The target is a bacterial oxidoreductase of the SDR family.

Target sequence: MTDKQVMLITGSRKGIGRHLAETYARRGFIVEGCSRGEAGWEAENYTHHQVDVADERQVKAMISNVAKRHGRIDVVLNNAAIATMNHVLLTPAATANRMLEVNVTGTMLVCRDAAKVMMRRRYGRIVNFTTIVAPIALAGEAIYAASKSAVVTFTRILAFELGQWGITCNSFGATPIMTDMIKGVPQDKIDAVVNGLAIKRLGTPEDCVNVCDFFISPSSDNITGQVIYLGGVT

Starting binder sequence: VRKEVIEVIEELEELVKEYQKRSIALTNFLNQIGDDDEEDLFEQYRKDFFKEIEEDVDFDDEDDLEYLKDLAKLFKEQNIKLQ

A model of the two together, with the target as the first chain:
Amino acid sequence: MTDKQVMLITGSRKGIGRHLAETYARRGFIVEGCSRGEAGWEAENYTHHQVDVADERQVKAMISNVAKRHGRIDVVLNNAAIATMNHVLLTPAATANRMLEVNVTGTMLVCRDAAKVMMRRRYGRIVNFTTIVAPIALAGEAIYAASKSAVVTFTRILAFELGQWGITCNSFGATPIMTDMIKGVPQDKIDAVVNGLAIKRLGTPEDCVNVCDFFISPSSDNITGQVIYLGGVT
Amino acid sequence: VRKEVIEVIEELEELVKEYQKRSIALTNFLNQIGDDDEEDLFEQYRKDFFKEIEEDVDFDDEDDLEYLKDLAKLFKEQNIKLQ
């Protein structure tokens, strides 16, 4: 069993998931990441798994592999998700079902199997990602937002079930993150999101790290069943 | 009626393609999708959408023709909002 903390991050191929994986690898975590495809990047202390989180056998195989190599899982960041923005009358049932499968069932499968490893050492930190889109009620986001609201409810109940093993379970909802990719987005859509926040700016990758640091700290052992949103939402 | 249904479905194909082009940046911005190819997600949406039409629409039914026209109108409205 390694002396280093072991972090499992889903959806680590790009975006905020990659940023978190790179950040924690540089800080000396052993980082195990996944996505359905290849990472397309490398880092010391980072191992990538090609896994569909909705596939129970693939999730089991990944977590078994991580446990066999390291003997522990200390932190799970459940970031993997899919979405399409669609008016409800233009949303096929198969599209909706796939979003629920990845975003809700996939979060559950990773939590369930990682918790079995965390139980051995009676220690764990689970952070399930939601979004400020869920409480804001944006048009076109109905199924995605519903799936992320389900994650919040699931996480709250999971916190009660796993607390006896020293495992905390919390949710984190970022704003859209300020990146160079924002250039293709109409300014009025950006403004609509920002105007719905108490703090009138988009979150940064550093804001995401700050919340994750709080939830995953060894001293956060009495913080469970909570939801933190960036920016302030109603 | 069948000819008109086919014409509206062809219009919907173009409207869906345009919707995908216009919405990709906004979807990525709002939803912070980090581990999937956005093109694959939109292609799967398109396949699912037209599969539902093929399964649910009677090409000889006037009410289904009007339904398809309503969907096309809704897509046009969505595309305008994304300009």
């Amino acid at each position: 069993m390694t002396d280093k903390q072991v972090m499992l991050i889903t959806g680590s191929r790009k975006g905020i998931g990659r940023h978190l994986a790179e950040t924690y690898a540089r800080r000396g975590f052993i980082v195990e990441g996944c996505s359905r495809g290849e990472a397309g990047w490398e880092a010391e202390n980072y191992t990538h798994h090609q896994v569909d989180v909705a596939d129970e056998r693939q999730v089991k195989a990944m977590i078994s592999n991580v446990a066999k190599r390291h003997g522990r899982i200390d932190v799970v960041l459940n970031n993997a998700a899919i979405a399409t923005m669609n008016h409800v009358l233009l949303t096929p049932a198969a599209t909706a079902n796939r979003m629920l499968e990845v975003n809700v069932t996939g979060t559950m499968l990773v939590c369930r199997d990682a918790a079995k490893v965390m139980m051995r050492r009676r220690y764990g930190r689970i952070v399930n990602f939601t979004t400020i889109v869920a409480p804001i009620a944006l048009a076109g986001e109905a199924i995605y937002a519903a799936s992320k609201s389900a994650v919040v409810t699931f996480t709250r109940i999971l916190a009660f079930e796993l607390g006896q093993w020293g495992i905390t379970c919390n949710s984190f909802g970022a704003t859209p993150i300020m990146t160079d990719m924002i250039k293709g987005v109409p300014q009025d859509k950006i403004d609509a999101v920002v105007n719905g926040l108490a703090i009138k700016r988009l979150g940064t990758p550093e804001d995401c790290v700050n919340v994750c640091d709080f939830f995953i700290s060894p001293s956060s052992d009495n913080i469970t069943g909570q939801v933190i949103y960036l920016g302030g939402v109603t | 009626v069948r000819k008109e249904v086919i014409e509206v479905i062809e219009e919907l194909e173009e409207l869906v393609k345009e919707y995908q082009k216009r919405s990709i940046a906004l979807t990525n911005f709002l939803n912070q999708i980090g581990d999937d190819d956005e093109e694959d997600l939109f292609e799967q949406y398109r396949k699912d959408f037209f599969k539902e039409i093929e399964e649910d629409v009677d090409f000889d039914d006037e009410d289904d023709l009007e339904y398809l026209k309503d969907l096309a109108k809704l897509f046009k409205e969505q595309n305008i909002k994304l300009q």

All structures and binding effects described here come from computation, and none has been measured.

## Design 1: N31S, Q32N, G34D, Q78E

Binder N31, in helix 1, lies against target A83 and Y144. In the following loop, Q32 meets target P176 and hydrogen-bonds to the T175 backbone, while G34 grazes target G11, R13 and K14. Q78, in helix 3, touches target H87.

Together the swaps are predicted to be beneficial, and this becomes the working design. S31 forms a backbone hydrogen bond to target Y144, N32 adds one to the target's I177 backbone, D34 meets target K14 and M181, and E78 stays on H87. A better-anchored loop may be responsible, though no swap can be credited alone.

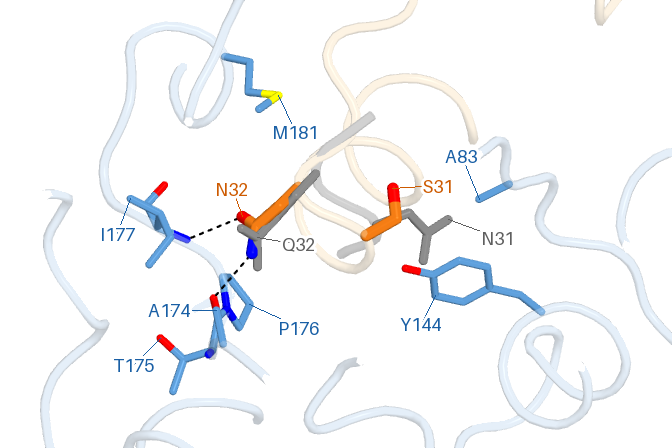
Q32N and N31S near target Y144, T175, P176 and I177, with old side chains gray, new ones orange and target residues blue. Only one of the repeated predictions is pictured each time, with dashes for its possible hydrogen bonds; the text follows the consensus of the predictions, so the two can differ.

## Design 2: D48E

Binder D48, in helix 2, rests on target P92 and A94. The swap scores below the working design and is dropped. Glutamate keeps both the charge and the partners, so its extra length may simply fit less well.

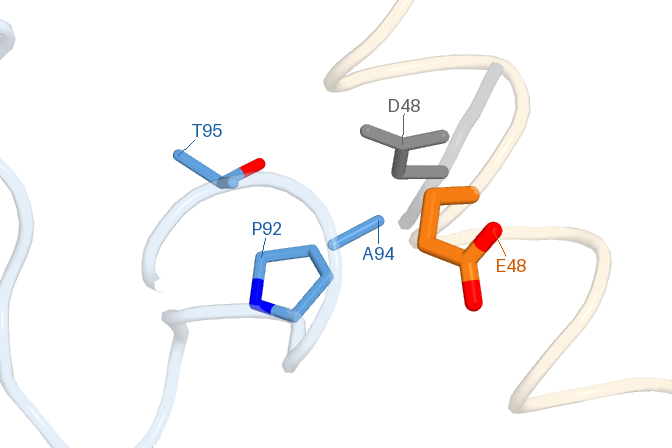
D48E beside target P92, A94 and T95.

## Design 3: A25S, F29M, L30Y

In helix 1, A25 touches target G184, and L30 meets target L138 and E141. F29 occupies a hydrophobic patch formed by target P176, I182, V185, I190, V193 and L202.

The combination is predicted to be deleterious and is set aside. M29 no longer reaches target V193 or L202, S25 loosens from G184, and Y30 extends to M85, V133 and V193. Methionine may cover the patch less fully than an aromatic ring.

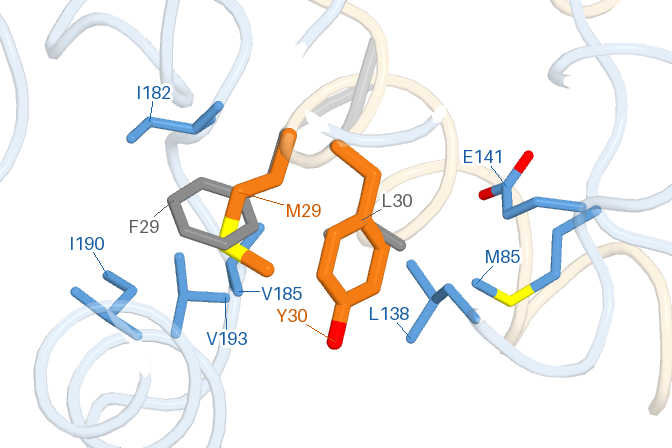
F29M and L30Y among target M85, L138, I182, V185, I190 and V193.

## Design 4: S31N

This swap restores the starting residue where binder S31 lies against target Y144 and bonds to it through the backbone. It scores below the working design, so serine stays. N31 keeps those interactions, touches target A83 and hydrogen-bonds to E141, while binder L30 loses E141. The larger side chain may crowd the site despite its added bond.

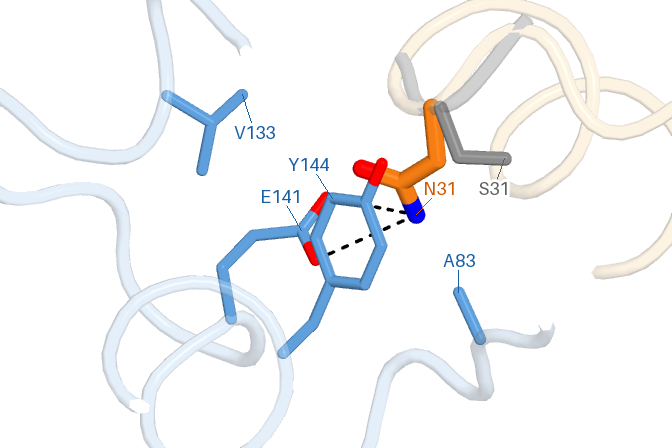
S31N near target A83, E141 and Y144.

## Design 5: N28R, D40E, F75M

N28, in helix 1, brushes target M181. D40, in helix 2, forms a salt bridge with target R36, and F75, in helix 3, rests on target L90.

The set is predicted to be advantageous and becomes the working design. R28 lies against target M181, while E40 and M75 keep their predecessors' partners. Binder Y19 also shifts from target M85 toward N86, H87 and L90. Arginine's long aliphatic stem may suit the methionine, but its contribution is not isolated.

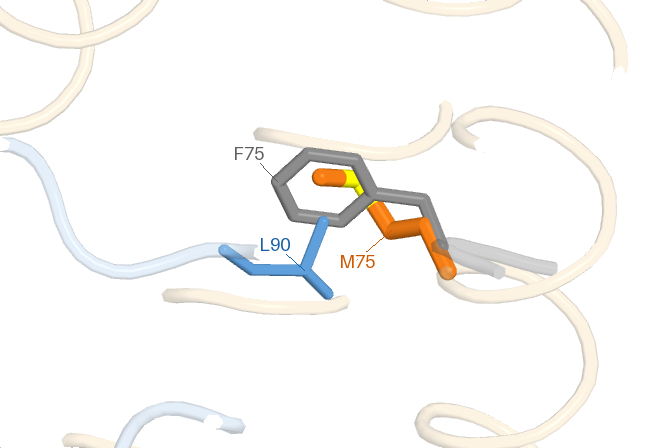
F75M beside target L90.

## Design 6: T27M, I33W, L74Y, L82D

T27, in helix 1, touches target A83 and T84 and hydrogen-bonds to the M85 backbone. Loop residue I33 nestles among target A81, I82, A83 and Y144. In helix 3, L74 covers target H87, L89 and L90, and L82 grazes target M85 and K189.

This design scores far below the working one and is discarded. M27 loses the hydrogen bond, W33 retreats to target A80 and A81, and Y74 bonds to target H87 but leaves L89. Binder D82 sits near target D188. Poorer packing and charge repulsion could both contribute.

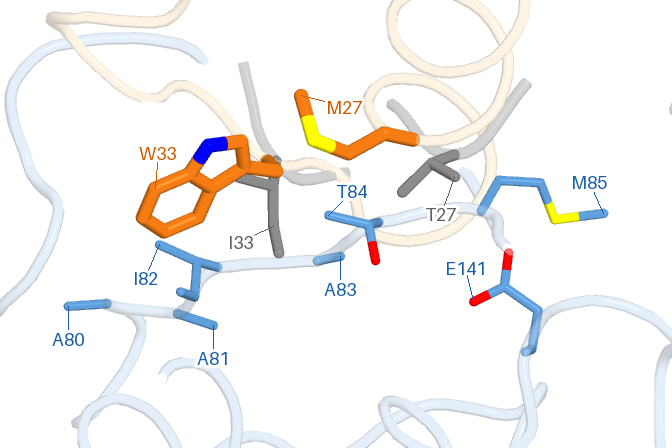
I33W and T27M along target A80, A81, I82, A83, T84 and M85.

## Design 7: F49M

Binder F49, in helix 2, makes only light contact with target L90 and P92. The swap is predicted to be strongly damaging, and phenylalanine is kept. M49 settles on target L90, while binder Y19 moves back to M85. These contacts hardly explain the loss; the ring may help hold the binder's helices in position.

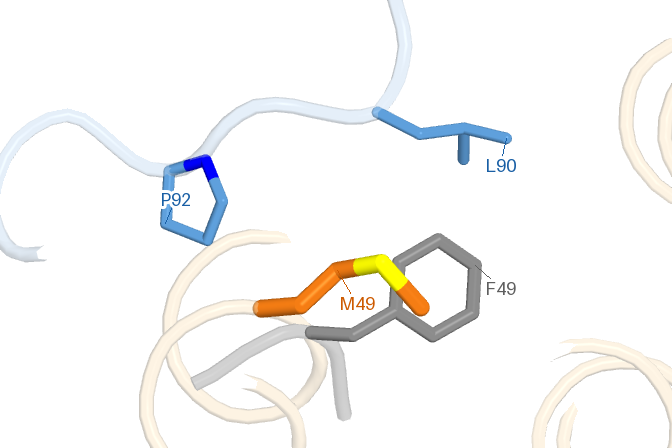
F49M beside target L90 and P92.

## Design 8: Y19F, E52Y, L74F, L82W

Y19, in helix 1, touches target N86 and L90 and hydrogen-bonds to the H87 backbone. E52, in helix 2, meets target P92 and bonds to the A93 backbone. L74 spans target H87, L89 and L90, while L82 skims target M85 and K189.

The predicted effect is severely deleterious, so none is retained. F19 and Y52 lose their hydrogen bonds, F74 leaves target L89, and W82 reaches P186 and K189. The added aromatic surface apparently fails to repay the lost interactions.

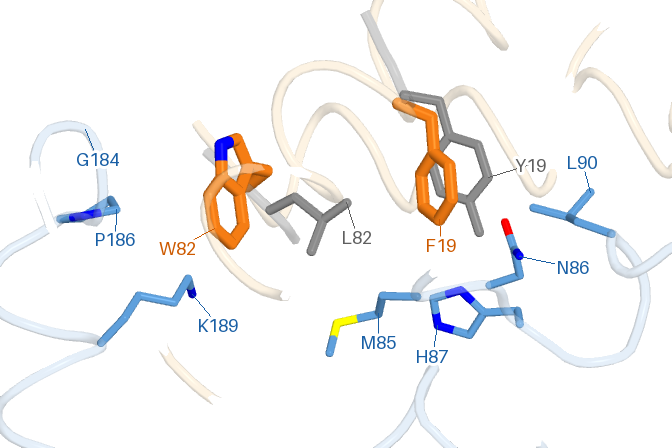
Y19F and L82W near target M85, N86, H87, P186 and K189.

## Design 9: T27V, I33R, E52A, E78V

Binder T27 and E52 hydrogen-bond to the target backbone at M85 and A93, respectively. I33 sits among target A81, I82, A83 and Y144, and E78 leans on target H87.

The result scores below the working design and is not kept. V27 and A52 cannot make those side-chain bonds, and V78 scarcely reaches target H87. R33 bonds to the target's A81 backbone but abandons the other partners, probably a poor trade in this largely nonpolar niche.

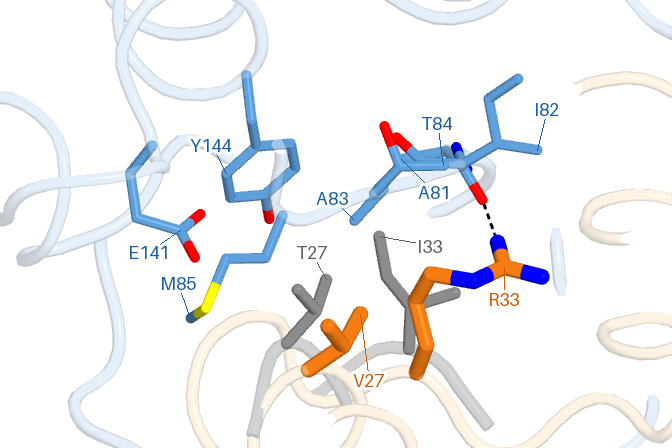
I33R and T27V near target A81, I82, A83, M85 and Y144.

## Design 10: F42Y

Binder F42, in helix 2, has no persistent target contact. The swap is predicted to be neutral, and the working design stands. Y42 also stays clear of the target, which likely explains why its hydroxyl matters little.

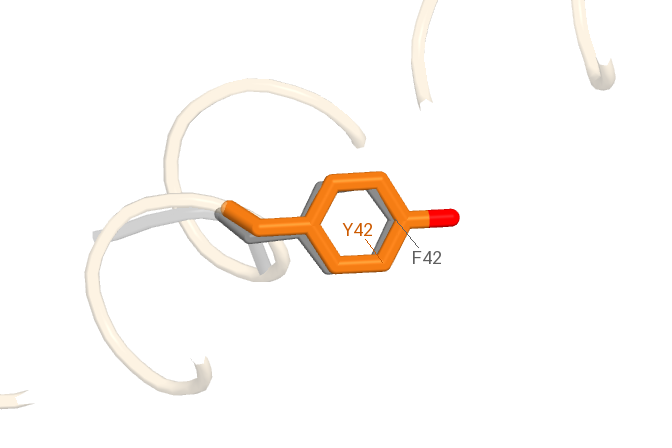
F42Y, with no target residue close enough to draw.

## Design 11: K81I

Binder K81, in helix 3, hydrogen-bonds through its backbone to target K189. Isoleucine is predicted to be tolerated, scoring about the same, and is not adopted. The bond survives, as expected for an interaction that does not use the side chain.

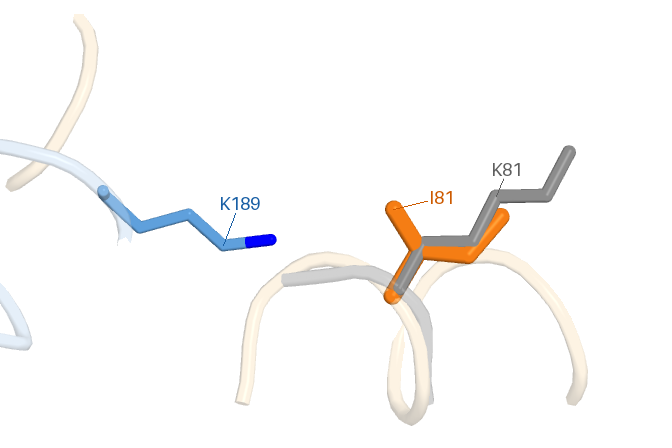
K81I beside target K189.

## Design 12: L82A

Binder L82 sits at the edge of target M85 and K189. The swap is predicted to be damaging, so leucine remains. A82 only brushes target P186, and binder S23 loses contact with M85. Leucine may support the packing around that methionine.

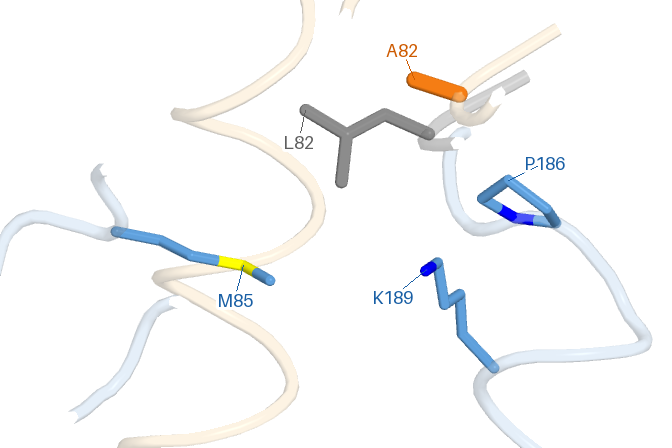
L82A near target M85, P186 and K189.

## Design 13: Q20P, R28N, E38N, D56N

In helix 1, Q20 hydrogen-bonds to target N86 and R28 lies against target M181. E38 and D56, in helix 2, have no lasting target partners.

The design scores far below the working one and is abandoned. P20 and N28 lose contact, N56 gains none, and N38 bonds to the target's A83 backbone in an altered pose. Proline lacks the amide hydrogen a helix needs and may distort helix 1, although the other swaps could share the cost.

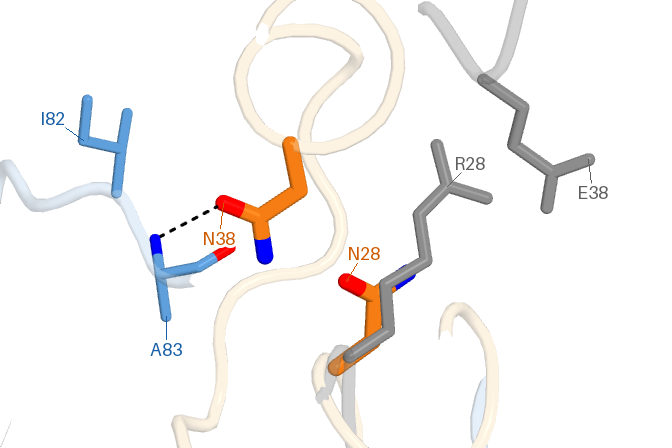
E38N and R28N, with the old binder laid onto the new pose and target I82 and A83 drawn.

## Design 14: F29N, L30I, F49Q, E52L

Binder F29 fills the hydrophobic patch around target I182 and I190, and L30 touches target L138. F49 grazes target L90 and P92, while E52 bonds to the target's A93 backbone.

These swaps are predicted to be highly damaging and are left behind. N29 bonds to the target's M181 backbone but vacates most of the patch. I30 moves to target P176, Q49 touches P92, and L52 loses contact. Replacing both phenylalanines with polar residues plausibly sacrifices important nonpolar packing.

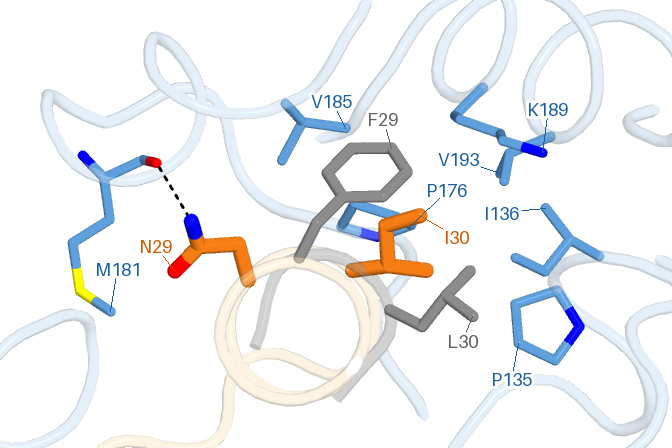
F29N and L30I near target P176, M181, V185 and V193.

## Design 15: D70F

Binder D70, in helix 3, makes no consistent contact with the target. The swap is predicted to be beneficial and enters the working design. F70 reaches target L89, while binder Y19 returns to M85 and A25 regains G184. The ring probably extends helix 3's hydrophobic face over a leucine that aspartate suits poorly.

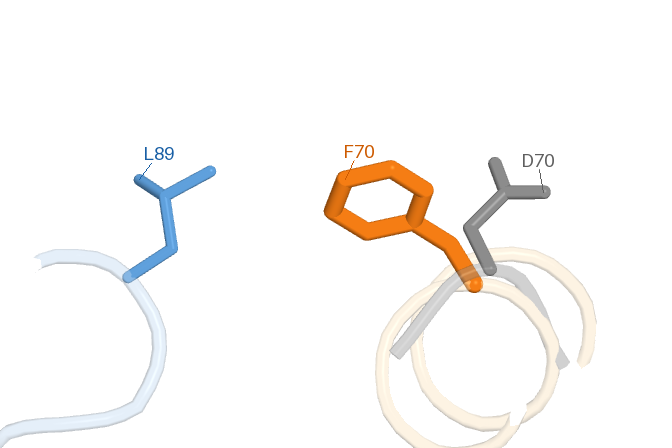
D70F beside target L89.

## Design 16: S23A, L26E, S31A, E39K

In helix 1, S23 skims target M85, L26 rests on target M85 and K189, and S31 touches target Y144. E39, in helix 2, has no regular target partner.

The combination scores far below the working design and is not carried forward. A23 meets target M85, A31 stays on Y144, K39 remains unengaged, and E26 gains a salt bridge with K189. Placing a charge against the methionine may cost more than that bridge returns, though the swaps are not separated.

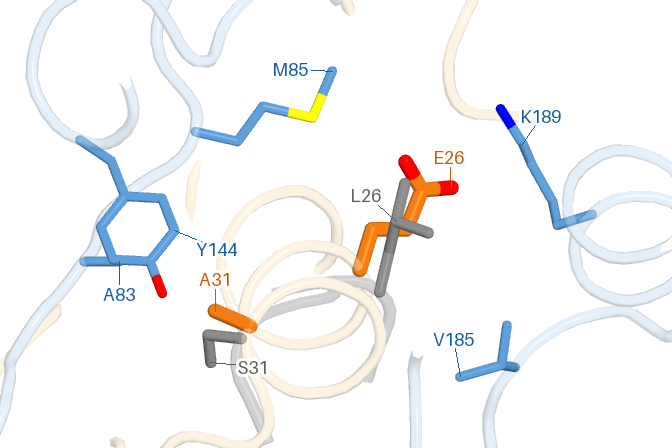
L26E and S31A near target M85, Y144 and K189.

## What the target wants

Design 15 is the best overall, scoring far above the start with a confidently predicted interface. It carries N28R, S31 and N32 from N31S and Q32N, and G34D, D40E, D70F, F75M and Q78E.

Final binder sequence: VRKEVIEVIEELEELVKEYQKRSIALTRFLSNIDDDDEEELFEQYRKDFFKEIEEDVDFDDEDDLEYLKFLAKLMKEENIKLQ

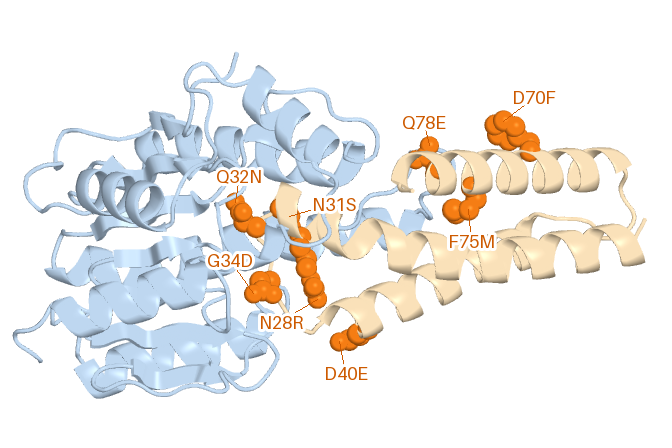
The final complex, with the target pale blue, the binder pale orange and side chains that differ from the start as orange spheres.

The predictions favor hydrophobic coverage of two target regions. Binder F29 fills the patch around target I182 and I190, with L26 and L82 nearby on M85. Binder Y45, F49, F70, L71, L74 and M75 cover the stretch around target L89, L90 and P92. Single swaps support phenylalanine at binder positions 49 and 70 and leucine at 82.

Between these regions, the models favor compact residues: S31 against target Y144, N32 bonding to the target backbone at T175 and I177, and I33 on target A81 to A83. Acidic D36 and E40 complement target R13, K14 and R36. Binder Y19 and E52 bond to the target backbone, and position 48 prefers aspartate to glutamate.

The predictions argue against lengthening the side chains at 31 and 48 or trimming those at 49 and 82. With less certainty, because the swaps come in groups, they also disfavor proline in helix 1, polar residues at 26 or 29, and bulky replacements at 33 or 74.